Student: The target is a DUF1846 domain-containing protein from Atopobiaceae: KILGQSPYQSPTDMGVNMVGFAITDDDACREASKMEIVRRYFQACVAVKRTGMGAEQVERLEIIMKKAGVDKNFSPARSAALTREQVTGAPAGAMVMPDGSVVTGKTSARLGAASSLLMNALKHVTGVDMELEVISDSAIEPISRLKTHFLGSKNPRLHPDETLMALSITSATSEVAAQVLAGLEKLRGCDAFFSVIISADDEQVLRRLGINVCCEPKFERSTLFHA

The starting binder is a nanobody: EVQLQASGGGLVQAGGSLRLSCAASRSKYIPAMWGWYRQAPGKQRELVASILDTGEIFYPDSVKGRFAISRDNAENTVYLQMNSLKPEDTAVYYCNTQVLYAGEFWGQGTQVTVSS

The predicted pose of the binder on its target:
């Protein structure tokens, strides 16, 4: 009945048309509330990591999590992201797809973890071969060179907005790229988890696509690959 | 609630093989991820193998090429085939599953002892 869907409702997500009455399935309500608690927990942990302040909010959310019967691994995306990072040695992300599947992505030579995850999620929801390189290396390399040699970026990897731009351009001449790009709307409401704190800009791009973002509250240890 | 029953551990000589299994109780939720972990005395629990519902598999370098994870969705069971066992593989082995919208569940563990 709910298989492969991510219906998401919580008291804090209610709009005007849902005043005090959005809860229509007790199990779905409890699951949505639990996931929202987990999201707030990670947001608070990241805030403490970034600012050094807010430990009281983390402690409060830990109590709420215990009362609700959830822990940090409530979503399988966290375990998948951390497992991928452990195995590959590079930052990784995971996303729960609309069909309930979990897709991962990692930092590579060309794409950061968020970009790799986004591309893999798009291939998944559009049925495109996960091993297919939808955006060619020849399309990515000039962007990487431009940003690092002329525009002052220290990061040669494509961020999500740059990746989406490259995908959009590629779609003008590639039917597969157009197919993949068309999958963006299918990612709305999905939950993503990253093994490190990603940049505020990358998080914002994902959130504007309707993707919920959580991060493990640690910075990437490599000092040469992020600004 | 999901309960996990791990079995198949035992004593084996170095170079030998064991096959672990872990069966989950029936659940209305679909497992999104299975994992095998191990913990030797005085050490932290560490990942041994993991498999996603998509079929994606992860192994750390310490077991890659020697261990193989597989699953049988109809039986709600995950397996770990351990070959070319070494004394340093001695540990309690735990299975775990992540069930979408229900959380993470752990088995009780099964002892594997590899004699030199």
């Amino acid at each position: 009945k709910i298989l492969g869907q991510s219906p998401y409702q919580s008291p804090t997500d209610m709009g005007v048309n849902m005043v005090g009455f959005a809860i229509t399935d007790d199990d779905a309500c409890r699951e949505a509330s639990k996931m929202e608690i987990v999201r707030r927990y990670f947001q608070a942990c990241v805030a403490v990591k970034r600012t050094g302040m807010g430990a009281e909010q983390v402690e409060r959310l830990e109590i709420i999590m215990k009362k609700a019967g959830v822990d940090k691994n409530f979503s399988p995306a966290r375990s998948a992201a951390l497992t991928r990072e452990q195995v590959t040695g590079a930052p990784a992300g995971a996303m729960v797809m609309p069909d309930g599947s979990v897709v991962t992505g990692k930092t590579s030579a060309r794409l950061g973890a968020a970009s790799s995850l986004l591309m893999n999620a798009l291939k998944h929801v559009t049925g495109v071969d996960m091993e297919l390189e939808v955006i060619s290396d020849s399309a990515i390399e000039p962007i990487s060179r431009l940003k690092t040699h002329f525009l002052g970026s220290k990061n040669p990897r494509l961020h999500p907005d740059e990746t989406l731009m490259a995908l959009s351009i590629t779609s003008a001449t590639s039917e597969v790229a157009a197919q993949v790009l068309a999958g963006l709307e299918k990612l709305r409401g999905c939950d993503a988890f990253f093994s490190v704190i990603i940049s505020a800009d990358d998080e914002q791009v994902l959130r504007r696509l309707g993707i919920n973002v959580c991060c493990e509250p640690k910075f990437e240890r490599s000092t040469l690959f992020h600004a | 609630e999901v309960q996990l029953q791990a079995s198949g551990g035992g004593l084996v000589q170095a170079g030998g093989s064991l096959r672990l299994s872990c069966a989950a109780s029936r659940s209305k939720y679909i497992p999104a991820m299975w994992g095998w972990y191990r913990q030797a005395p005085g050490k932290q629990r560490e990942l041994v193998a993991s498999i996603l519902d998509t079929g994606e598999i992860f192994y750390p370098d310490s077991v890659k090429g020697r261990f193989a994870i597989s699953r049988d969705n109809a039986e709600n069971t995950v397996y770990l085939q351990m070959n070319s066992l070494k004394p340093e593989d001695t540990a309690v082995y735990y299975c775990n599953t992540q069930v979408l919208y229900a959380g993470e569940f752990w088995g009780q563990g099964t002892q594997v002892t590899v004699s030199s």

Where do they meet?

Tutor: Mainly along the target's helical stretch from Pro76 to Val87, the preceding loop with Asn73 and Phe74, and strand residues from Val96 to Thr104. Numbering is sequential along each chain, with no antibody scheme. All structures and binding outcomes here are computed predictions, not measurements.

Student: The first round is p.Gln98Val, in the binder's CDR3. Gln98 touches target Pro76 and hydrogen-bonds to Ser79. Does the variant gain or lose affinity?

Tutor: It gains predicted affinity and becomes the parent sequence, on which further edits are made. Val98 keeps Pro76 but gives up Ser79, while binder Tyr101 gains a backbone hydrogen bond with target Phe74. Valine favours an extended backbone, which may help position the loop.

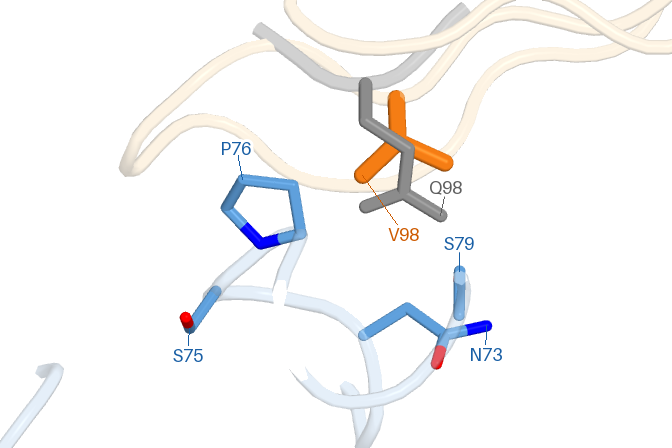
The p.Gln98Val edit, with the old side chain gray, the new one orange, and target Asn73, Ser75, Pro76 and Ser79 blue. In every panel, a dashed line is a polar contact in that particular model; the discussion ignores those that don't recur across predictions.

Student: Binder Val99 only grazes target Phe74. Does p.Val99Trp improve or worsen binding?

Tutor: It greatly worsens predicted binding. The nanobody shifts, and tryptophan finds no lasting target contact. Its bulk may distort CDR3.

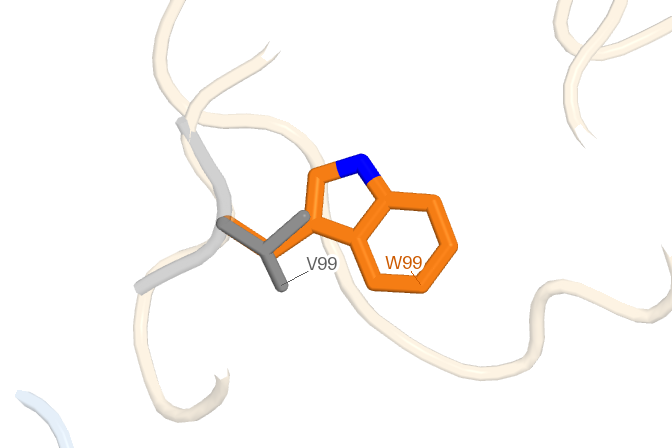
The p.Val99Trp edit, with the old binder laid onto the new pose.

Student: Binder Gly103 brushes target Asp71, Asn73 and Phe74. Does p.Gly103Phe make it bind better?

Tutor: No, predicted binding is far worse, with no reliable placement on the target. The loop may need glycine's flexibility or small size.

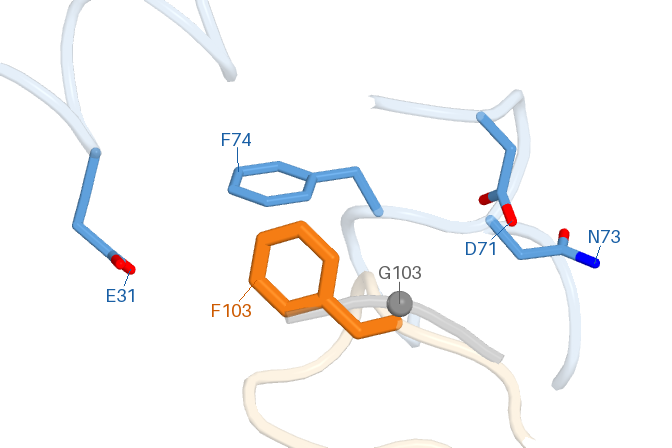
The p.Gly103Phe edit overlaid on the parent pose, with target Glu31, Asp71, Asn73 and Phe74.

Student: Back to binder Val99, at the edge of target Phe74. How does p.Val99Asn affect the thermodynamic favourability of binding?

Tutor: It drops sharply in the prediction, and the binding arrangement becomes uncertain. Asparagine is near valine's size, so bulk alone seems not to explain this position's sensitivity.

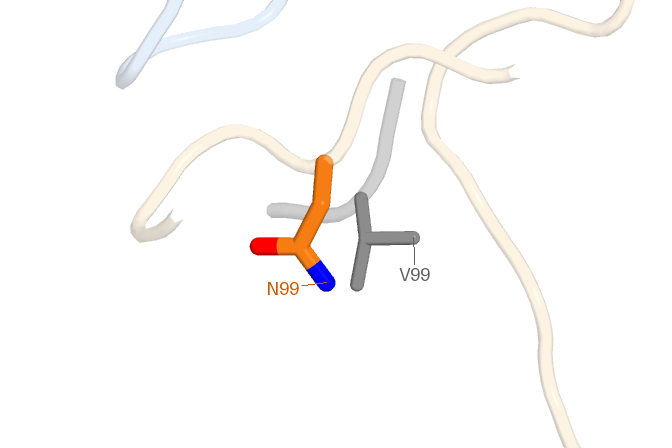
The p.Val99Asn edit overlaid on the parent pose.

Student: In CDR1, Met33 lies against target Ser79, Ala80 and Thr83. How is binding affected by p.Met33Arg?

Tutor: Very negatively, as modelled, and no dependable complex emerges. Arginine probably brings a charge onto a helix patch that offers no countercharge.

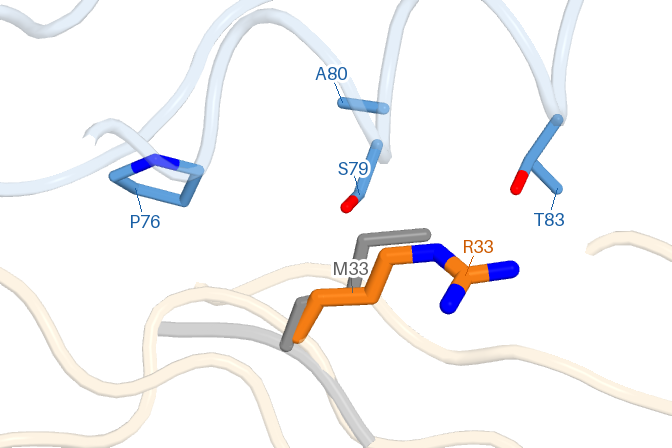
The p.Met33Arg edit overlaid on the parent pose, with target Pro76, Ser79, Ala80 and Thr83.

Student: Binder Ala102 hardly reaches target Phe74. Does p.Ala102Leu retain less affinity than the parent sequence?

Tutor: No, predicted affinity is about the same. Leucine also just skims Phe74, though binder Leu52 picks up contact with target Val102. The extra carbons probably stay exposed. The edit is not carried forward.

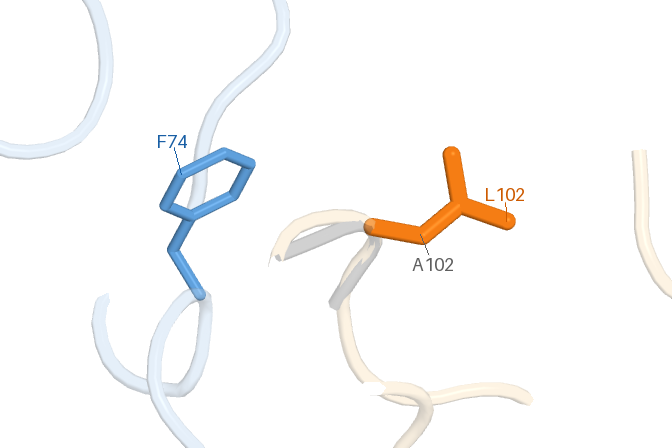
The p.Ala102Leu edit beside target Phe74.

Student: Binder Val98 rests on target Pro76. Does p.Val98Phe gain or lose affinity?

Tutor: It loses a great deal of predicted affinity and has no convincing placement. The space beside Pro76 accepts glutamine or valine but may be too tight for a rigid ring.

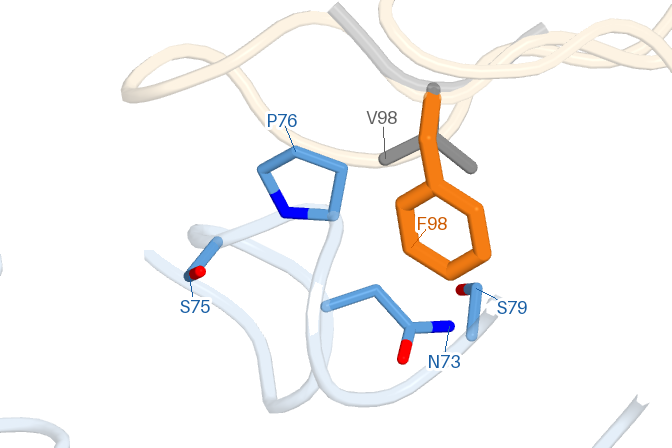
The p.Val98Phe edit overlaid on the parent pose, with target Asn73, Ser75, Pro76 and Ser79.

Student: Does p.Val99Asp, replacing the binder valine that skims target Phe74, improve or worsen binding?

Tutor: It severely worsens predicted binding, leaving the pose unresolved. Target contacts don't explain why tryptophan, asparagine and aspartate all fare so badly. A compact, branched, nonpolar residue may support CDR3's shape.

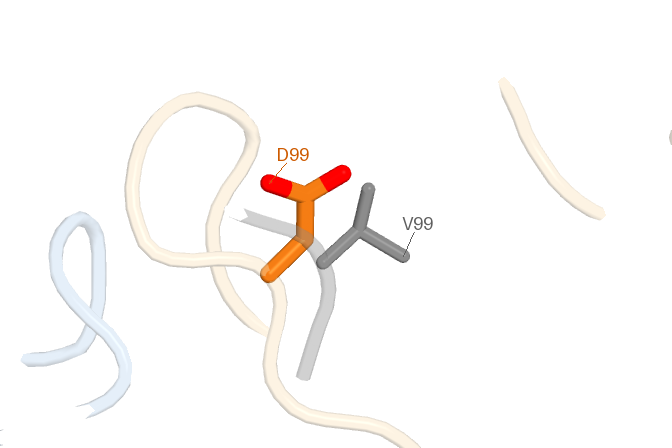
The p.Val99Asp edit overlaid on the parent pose.

Student: Binder Tyr101 touches target Glu31, Met35 and Phe74, and hydrogen-bonds to Asp191 and Phe74's backbone. Does p.Tyr101Thr make it bind better?

Tutor: No, it is expected to bind far worse, and its position is unclear. Threonine keeps a hydroxyl but presumably lacks the reach and broad face to cover this patch.

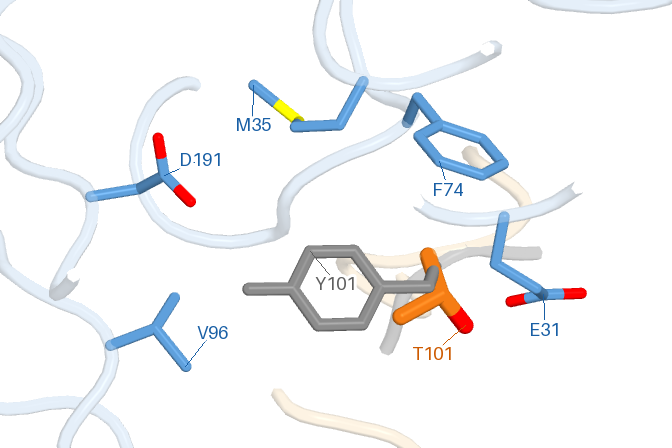
The p.Tyr101Thr edit overlaid on the parent pose, with target Glu31, Met35, Phe74, Val96 and Asp191.

Student: With p.Met33Ala, the binder residue covering target Ser79, Ala80 and Thr83 becomes smaller. What happens to the favourability of binding?

Tutor: Computed favourability falls steeply, with no trustworthy pose. Taken with the arginine result, this suggests the helix needs both length and nonpolar character here.

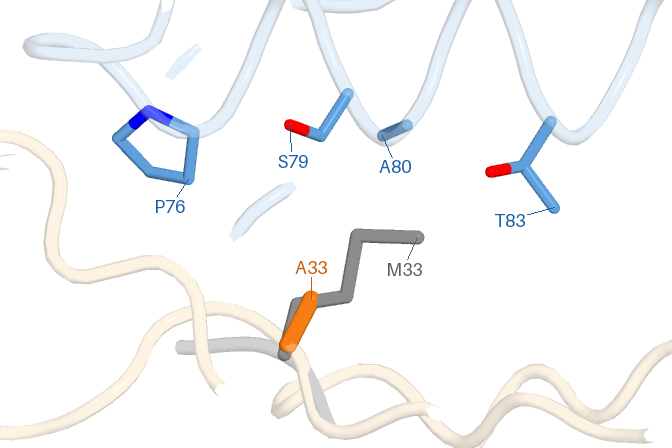
The p.Met33Ala edit overlaid on the parent pose, with target Pro76, Ser79, Ala80 and Thr83.

Student: In CDR2, Phe58 sits against target Thr83 and Arg84. How is binding affected by p.Phe58Leu?

Tutor: It isn't, really, in the prediction. Leucine keeps both contacts and adds target Val87. Binder Leu47 trades target Gln86 for Thr83, and binder Glu56 settles against target Thr104. An aromatic ring seems dispensable, but the parent sequence keeps Phe58.

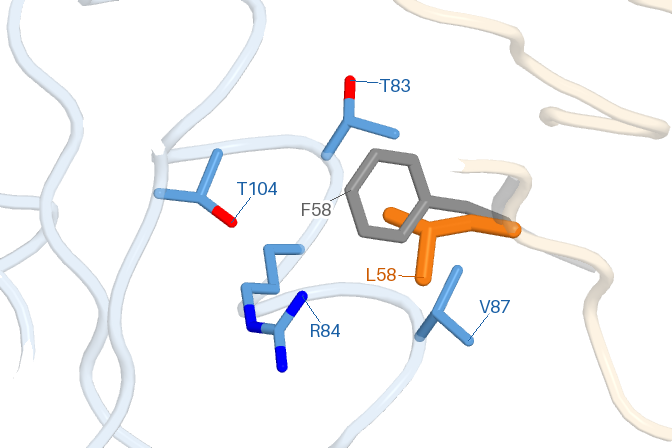
The p.Phe58Leu edit with target Thr83, Arg84, Val87 and Thr104.

Student: Binder Leu100 nestles among target Pro76, Val96 and Gly100. Does p.Leu100Trp retain less affinity than the parent sequence?

Tutor: Yes, far less predicted affinity, with no well-defined docking. Tryptophan is probably too large for this nonpolar spot.

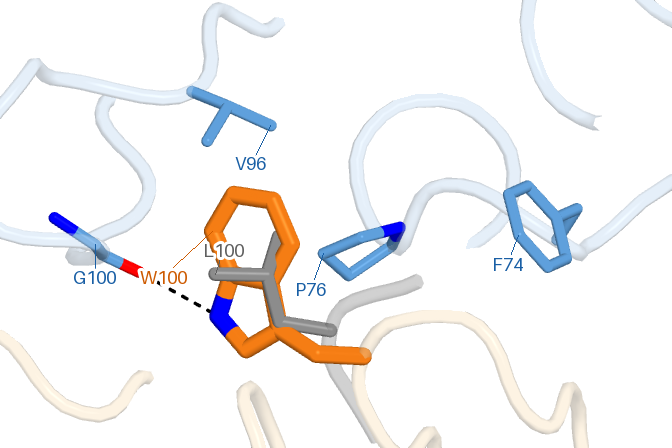
The p.Leu100Trp edit with target Phe74, Pro76, Val96 and Gly100.

Student: Binder Glu104 touches and hydrogen-bonds to target Asn73. Does p.Glu104Asn gain or lose affinity?

Tutor: It loses much of its predicted affinity. Asn104 still touches Asn73 but without the hydrogen bond, and binder Tyr101 loses its bond to target Asp191. Glutamate's reach or charge may anchor this end of the loop.

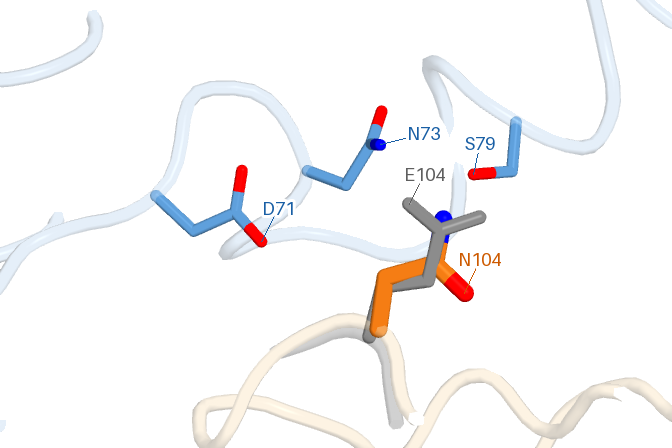
The p.Glu104Asn edit with target Asp71, Asn73 and Ser79.

Student: Returning to binder Phe58, on target Thr83 and Arg84, does p.Phe58Ile improve or worsen binding?

Tutor: It worsens predicted binding. Isoleucine touches Thr83, Arg84 and Val87, as leucine does, but binder Leu47 loses target Gln86, and binder Tyr101 loses target Met35 and its bond to Asp191. Branching next to the backbone may alter how the nanobody sits.

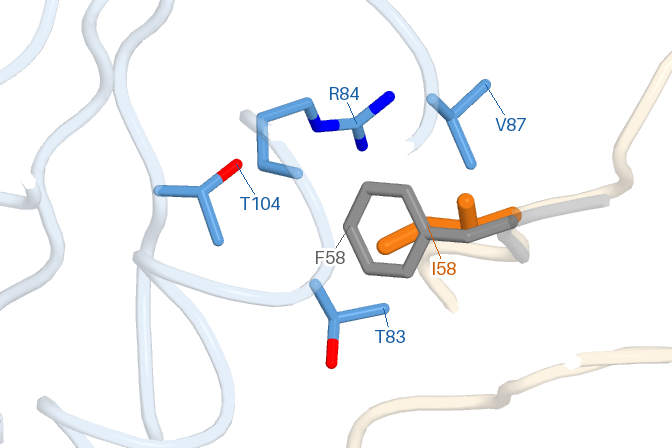
The p.Phe58Ile edit with target Thr83, Arg84, Val87 and Thr104.

Student: In CDR1, Ala32 leans on target Pro76. Does p.Ala32Asp make the nanobody bind better?

Tutor: No, it is predicted to bind far worse, with no settled place on the target. A charged carboxylate is probably costly to bury against proline's nonpolar ring.

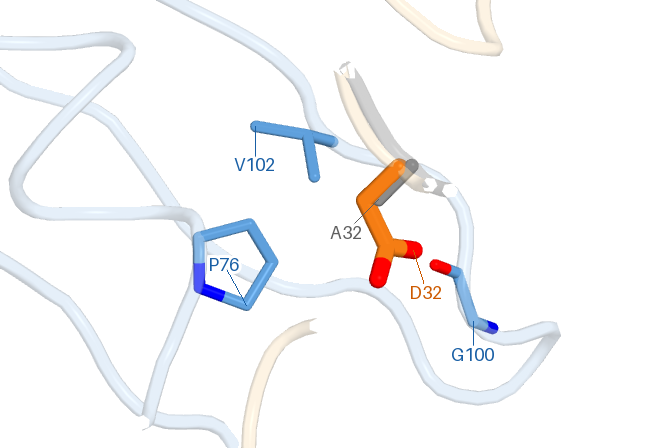
The p.Ala32Asp edit overlaid on the parent pose, with target Pro76, Gly100 and Val102.

Student: In CDR2, Asp53 touches target Ser101 and hydrogen-bonds to Val102's backbone. How does p.Asp53Asn affect the favourability of binding?

Tutor: Predicted favourability goes up, and the edit joins the parent sequence. Asn53 keeps those contacts and adds a hydrogen bond to target Gly100's backbone. Binder Thr54 now meets target Ser101 and Val102, although binder Tyr101 loses its backbone bond with target Phe74. The likely reason for the gain is that asparagine's side chain can donate a hydrogen bond to a backbone carbonyl, which charged aspartate's cannot.

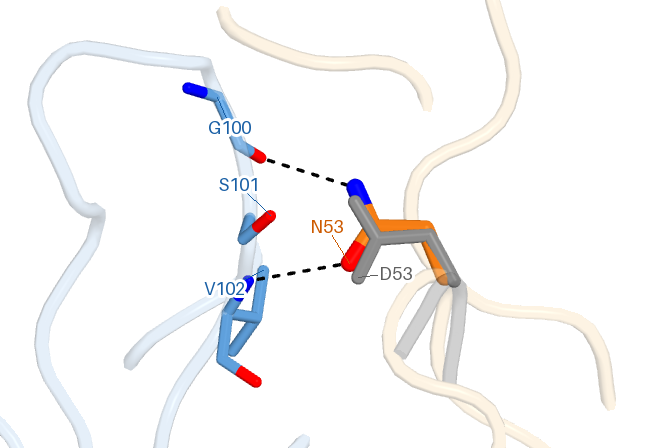
The p.Asp53Asn edit with target Gly100, Ser101 and Val102.

Student: Which design is best overall?

Tutor: The one carrying p.Gln98Val and p.Asp53Asn. It is predicted to bind far better than the starting nanobody, and its interface is modelled with confidence. Its sequence is: EVQLQASGGGLVQAGGSLRLSCAASRSKYIPAMWGWYRQAPGKQRELVASILNTGEIFYPDSVKGRFAISRDNAENTVYLQMNSLKPEDTAVYYCNTVVLYAGEFWGQGTQVTVSS

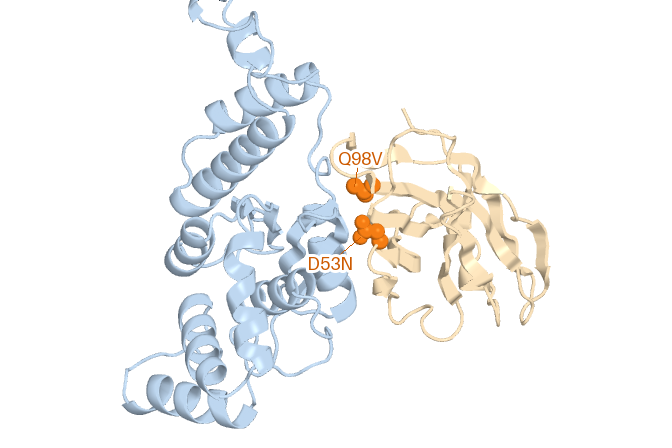
The whole final complex, with the target pale blue, the binder pale orange, and the side chains of binder Asn53 and Val98 as orange spheres.

Student: So what does this target want from a binder?

Tutor: The predictions favour nonpolar side chains of modest size around target Pro76, supplied by binder Ala32, Val98 and Leu100. Further along that helix, they favour a long, uncharged methionine at binder position 33, and phenylalanine or leucine rather than isoleucine at 58. Binder Tyr101 provides a broad ring against target Met35 and Phe74.

The favoured polar contacts run from binder Asn53 to the backbone of target Gly100 and Val102, and from binder Glu104 to target Asn73. Binder Glu56 also forms a salt bridge with target Arg84, though no edit tests it.

On the binder, the predictions argue against charge at 32 or 33, large rings at 98 or 100, and shorter side chains at 33, 101 or 104. They also favour keeping Val99 and Gly103, which make little contact with the target but may hold CDR3 in shape.